The target is a DUF695 domain-containing protein from Microvirga, possibly a single domain of it: MNWLSRIIGKQPASGGNYILPQQALFIRLDSHSLPAAIYEEYTLSGLESQLEVALGALGEIDGHARGAEDTIIYLYGRDAEAMYRAVERILKTHPLAQDASVTIRKGPPGTARYEIYTLN

The starting binder is a nanobody: EVQLVESGGGVVQPGGSLRLSCAASGFKISDNAMYWYRQAAGIERELIASITRHGKTYVVDSVKGRFTISRDNSENTMYLQMNSLRAEDTGLYYCATDLVRKKYIQDVWGQGTLVTVSS

The site spans target strands carrying Phe26, Glu60, Asp62, Arg105 and Tyr114, and loops around Leu20 and Pro109. Numbering runs sequentially along each chain, not by an antibody scheme. All structures are predicted, and every outcome is computed from them rather than measured. Each variant is made from and compared with the baseline, the best design so far.

What happens with Y58V in the binder's CDR2 and V100W in CDR3? The pair is predicted to destabilize the complex. Binder Tyr58 lies against target Tyr18, Leu20 and Pro21 and hydrogen-bonds to Glu60, while Val100 meets target Phe26 and Ile72. The variant has no reliable pose, so lost aromatic contact and crowding by tryptophan are only possibilities.

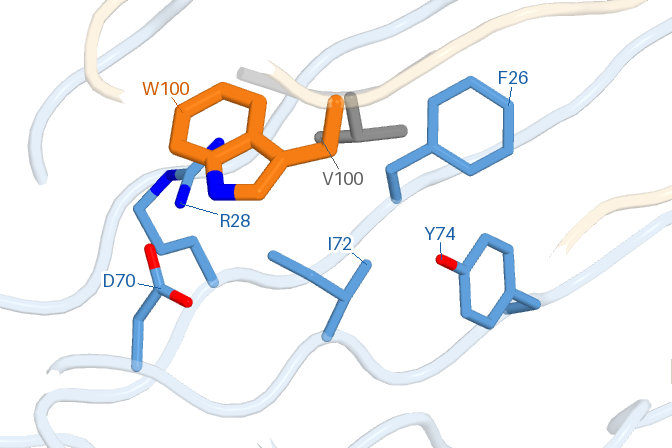
V100W laid onto the baseline pose near target Phe26 and Ile72, with the old side chain gray, the new one orange and target residues blue. These views use one predicted model apiece and draw its polar contacts as dashes; the text goes by what most predictions agree on, which may be fewer bonds.

How does Y58I fare alongside A33V in CDR1? This variant underperforms badly in silico and cannot be placed with confidence. Isoleucine lacks the ring and hydroxyl that binder Tyr58 uses, and valine may be too bulky where Ala33 grazes target Tyr76. Either edit could be responsible.

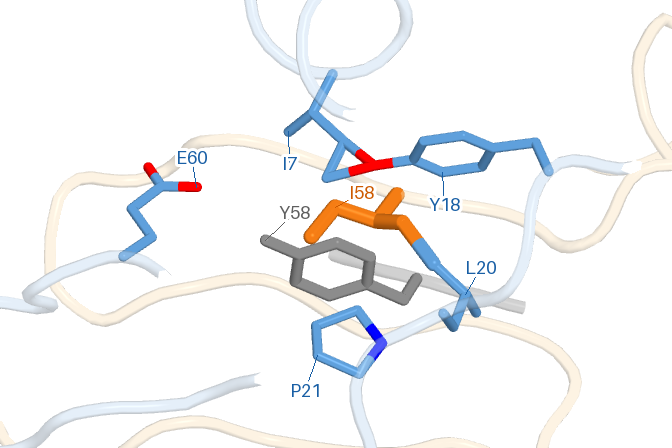
Y58I beside target Tyr18, Leu20, Pro21 and Glu60.

What does reversing a CDR2 charge with K56D do? It is predicted to destabilize the complex. Binder Lys56 forms a salt bridge with target Glu60. No dependable pose emerges, but aspartate would plausibly turn that attraction into repulsion.

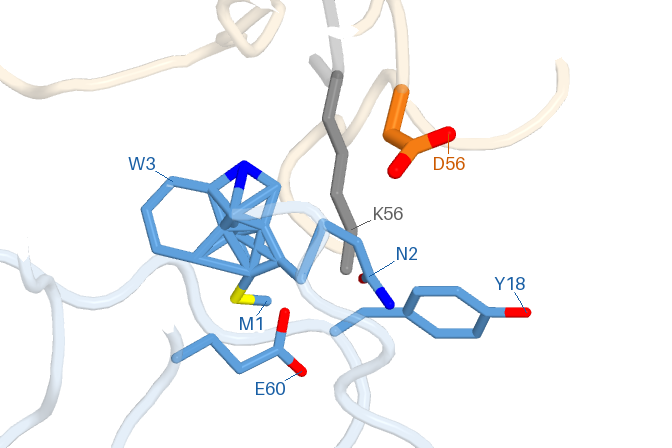
K56D near target Tyr18 and Glu60.

What follows from Y104H and I105R, both in CDR3? Together they underperform in silico. Binder Tyr104 only brushes target Ile116, whereas Ile105 rests on Phe26, Thr103 and Tyr114. A long, charged arginine may suit this largely nonpolar patch poorly, though the new pose is uncertain and neither edit is tested alone.

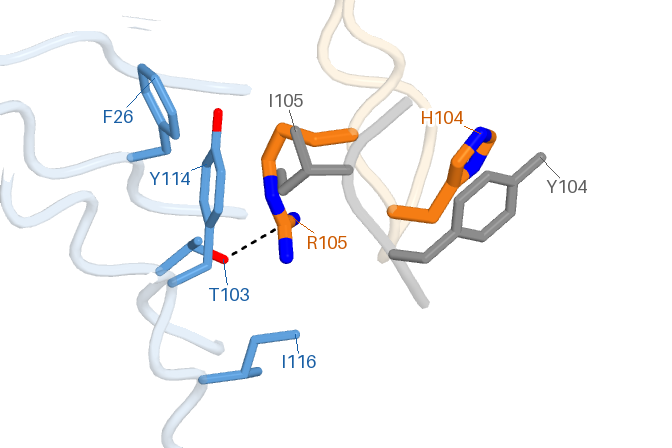
I105R and Y104H with target Phe26, Thr103, Tyr114 and Ile116.

How does D107H, further along CDR3, compare? The prediction is a destabilized complex. Binder Asp107 hydrogen-bonds to target Tyr114. Losing the carboxylate may be the cause, but there is no trustworthy pose to show what histidine does.

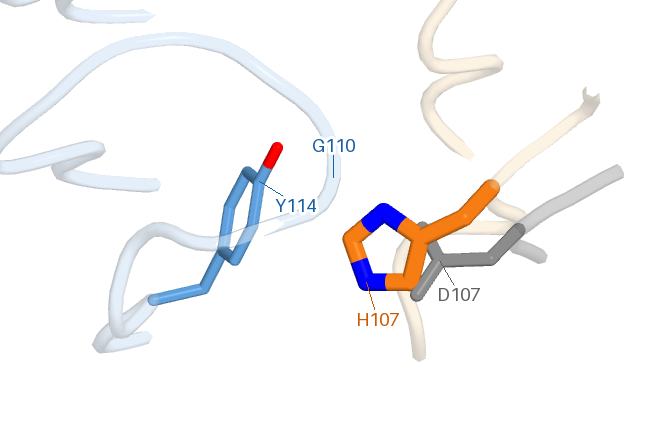
D107H beside target Gly110 and Tyr114.

What about T52L in CDR2 with K102P in CDR3? This variant outperforms the start in silico and becomes the baseline. Binder Thr52 hydrogen-bonds to target Asp62; leucine trades that bond for broader packing against Glu60, Asp62 and Tyr76. Proline gives up Lys102's salt bridge to target Glu69 and its backbone hydrogen bond to Arg28. The pose also shifts, and binder Arg101 gains a salt bridge to target Asp70, so the benefit has no single clear source.

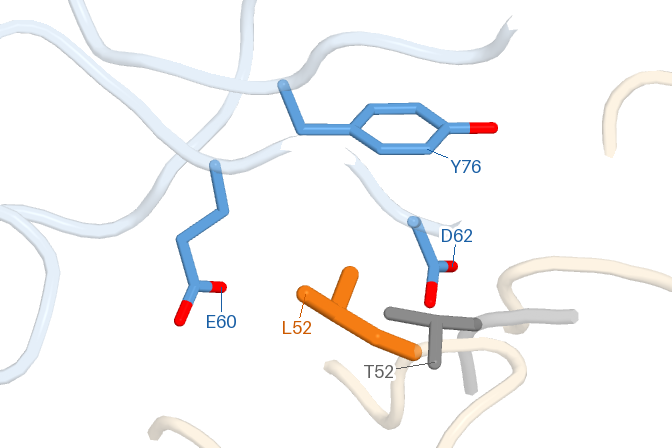
T52L with target Glu60, Asp62 and Tyr76.

What comes of removing a CDR1 methyl group with A33G? The edit is predicted to destabilize the complex. In this baseline, binder Ala33 sits against target Tyr76, which glycine hardly reaches, and the variant's pose shifts. The methyl probably fills a small space, and glycine may also loosen the loop.

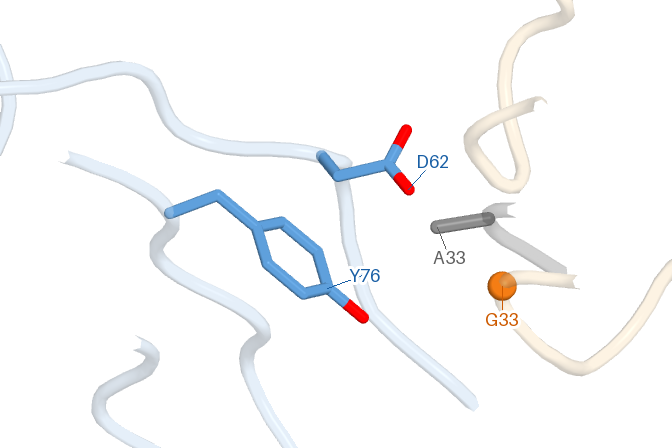
A33G near target Asp62 and Tyr76.

Does lengthening a CDR3 acid with D107E matter? It is predicted to stabilize the complex and is carried forward. Both side chains touch target Pro109 and hydrogen-bond to the Gly110 backbone. As the pose shifts, glutamate drops aspartate's salt bridge to target Arg113 but packs against and hydrogen-bonds to Tyr114. The extra reach may let it engage loop and strand together.

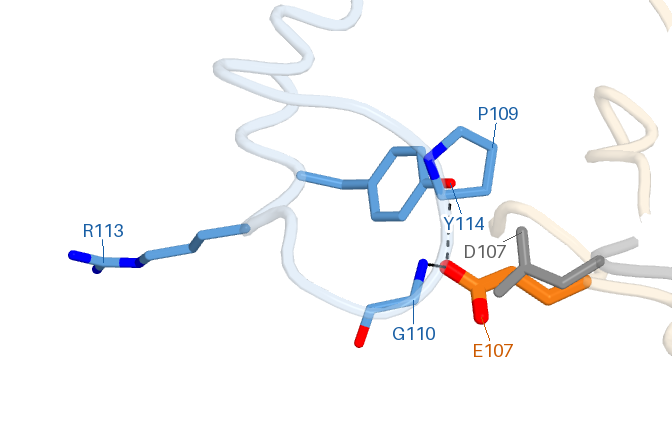
D107E among target Pro109, Gly110, Arg113 and Tyr114.

What is the effect of K56H in CDR2? Predicted stability is about the same, and the baseline stays. Binder Lys56 now makes only glancing contact with target Glu60, while histidine hydrogen-bonds to it. Unlike aspartate, histidine seems an acceptable neighbor for this acid.

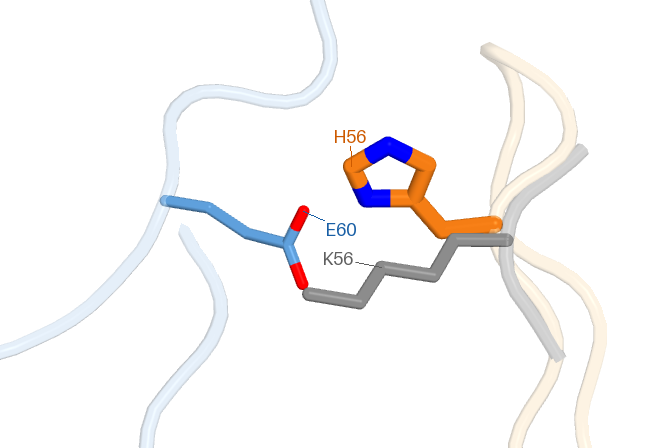
K56H beside target Glu60.

How do L52H in CDR2 and P102T in CDR3 fare together? They outperform the baseline in silico, and both are kept. Histidine retains leucine's contact with target Tyr76 but not those with Glu60 and Asp62. Binder Pro102 has by now acquired a backbone hydrogen bond to target Arg28, whereas threonine only skims Arg28 and Asp70. Binder Tyr58 also loses its bond to Glu60. These contacts do not explain the gain.

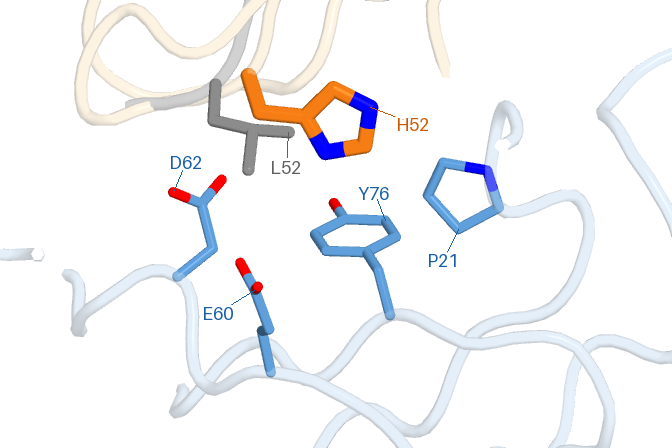
L52H with target Pro21, Glu60, Asp62 and Tyr76.

What results from S50F in CDR2 plus D98E in CDR3? The variant roughly ties in silico and is not adopted. Binder Ser50 scarcely meets target Leu20, while phenylalanine covers Leu20, Pro21 and Gln22. Glutamate preserves Asp98's salt bridge to target Arg105 and hydrogen bond to Tyr114. Framework losses may offset the added packing: binder Leu47 leaves target Leu20, and binder Trp109 leaves target Pro109.

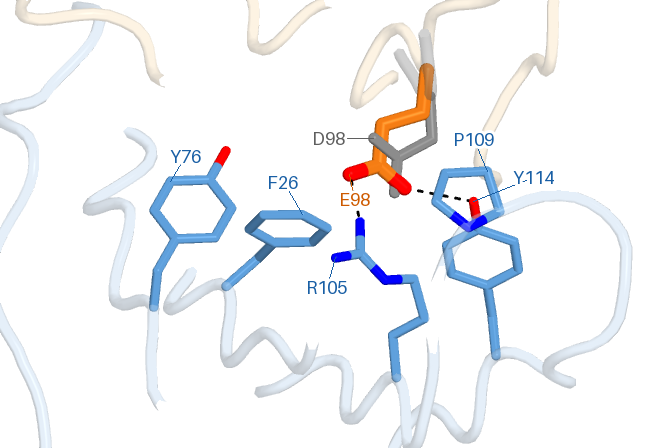
D98E near target Phe26, Arg105, Pro109 and Tyr114.

And A33K in CDR1 combined with Y58F in CDR2? A large destabilization is predicted, with no credible pose. Phenylalanine keeps the ring that binder Tyr58 lays on target Tyr18, Leu20 and Pro21. Suspicion therefore falls on fitting lysine where alanine abuts target Tyr76, although that edit is not isolated.

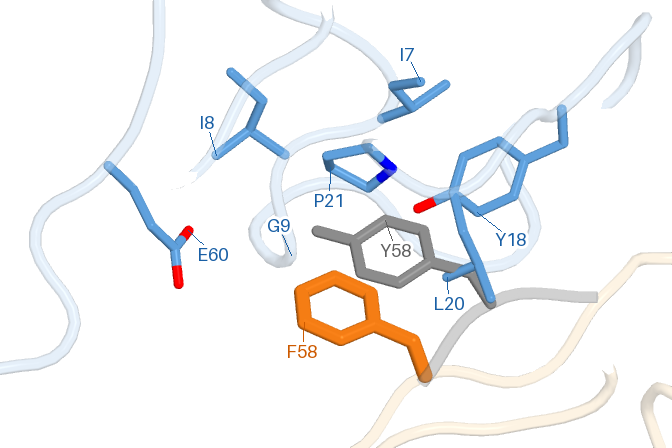
Y58F beside target Tyr18, Leu20, Pro21 and Glu60.

What does S50Y do by itself in CDR2? It underperforms in silico. Where serine makes little contact, tyrosine hydrogen-bonds to the backbone of target Pro21 and leans on Gln22. Binder Tyr58 regains its bond to target Glu60 but loses its packing on Leu20, suggesting that the new ring disturbs a useful neighbor.

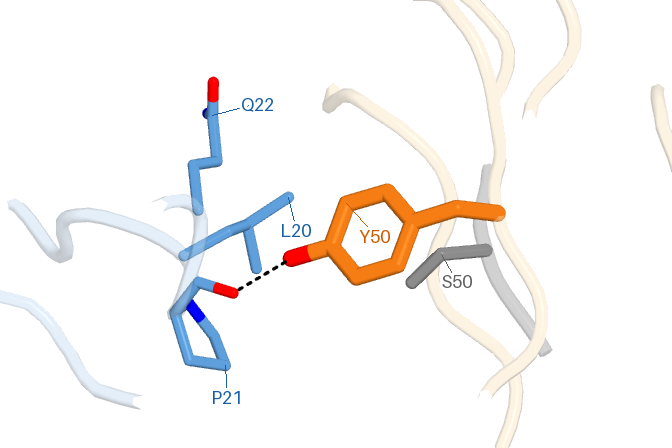
S50Y with target Leu20, Pro21 and Gln22.

How does trimming CDR3 with I105V turn out? Computed stability is essentially unchanged, and isoleucine stays. Valine keeps the contact with target Tyr114 but gives up Phe26 and Thr103, so those contacts appear dispensable at this position.

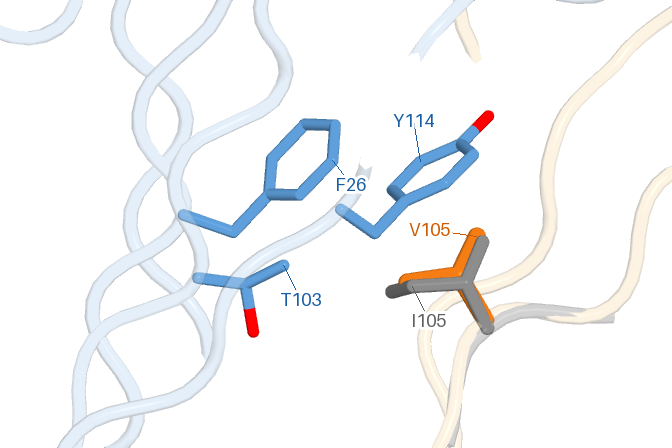
I105V near target Phe26, Thr103 and Tyr114.

What happens when Y35W in CDR1 accompanies E107Q in CDR3? The variant underperforms by a wide margin in silico. Tryptophan still touches target Pro109 but lacks Tyr35's hydrogen bond to Arg105. Glutamine still bonds to target Tyr114 but loses glutamate's charge, its Pro109 contact and its bond to the Gly110 backbone. Either set of losses could matter.

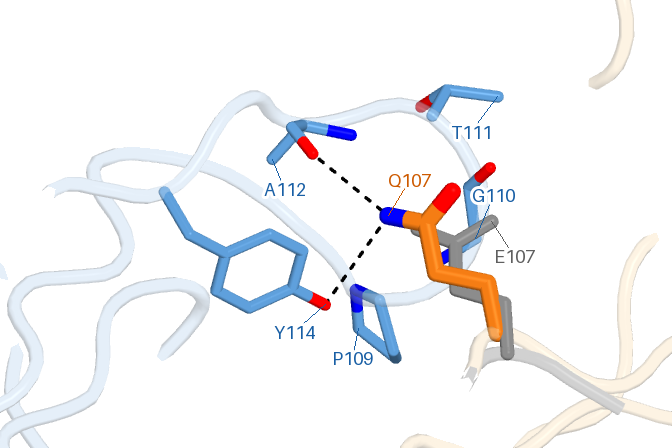
E107Q among target Pro109, Gly110 and Tyr114.

What about K56L in CDR2 with V100W in CDR3? They are predicted to destabilize the complex greatly, and the pose is unresolved. In this baseline, binder Lys56 again forms a salt bridge with target Glu60, which leucine cannot do. Tryptophan may also overfill Val100's place against target Phe26 and Ile72, though it is never tested alone.

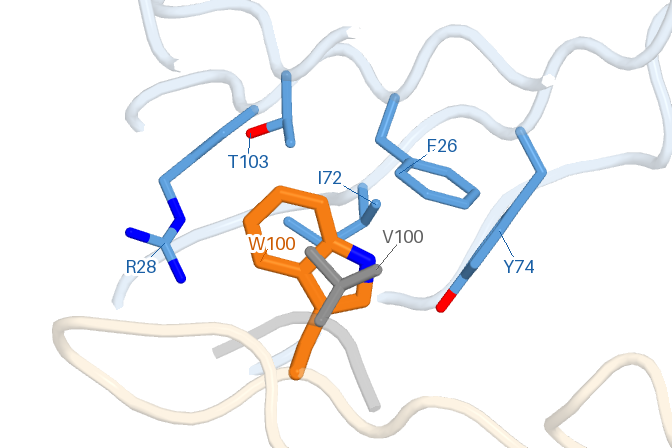
V100W beside target Phe26, Arg28, Ile72 and Tyr74.

The best design overall carries T52H, K102T and D107E and far outperforms the start in silico, with a confidently predicted interface: EVQLVESGGGVVQPGGSLRLSCAASGFKISDNAMYWYRQAAGIERELIASIHRHGKTYVVDSVKGRFTISRDNSENTMYLQMNSLRAEDTGLYYCATDLVRTKYIQEVWGQGTLVTVSS

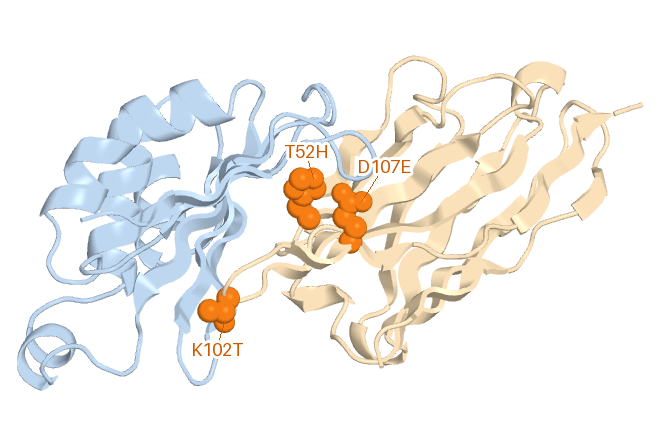
The whole final complex, with the target pale blue, the binder pale orange and side chains that differ from the start as orange spheres.

Against this target, the predictions favor compact nonpolar side chains on the strands: binder Ala33 against target Tyr76, Val100 against Phe26 and Ile72, and isoleucine or valine at 105 against Tyr114. Around target Arg105, Pro109, Gly110 and Tyr114, they favor polar partners: binder Tyr35, an acid at 98 and glutamate at 107.

In CDR2, the favored arrangement has Tyr58 on the target's Leu20 loop, His52 against Tyr76, and lysine or histidine at 56 facing Glu60. Binder Arg53 and His54 hold target Asp62, and framework Tyr37, Leu47 and Trp109 meet the target's loops, though no variant tests these residues.

The predictions argue against glycine at binder position 33, tyrosine at 50, aspartate at 56 and histidine at 107. Paired edits suggest, less certainly, avoiding extra bulk at 33, 35 and 100, aliphatic residues at 56 and 58, arginine at 105 and glutamine at 107.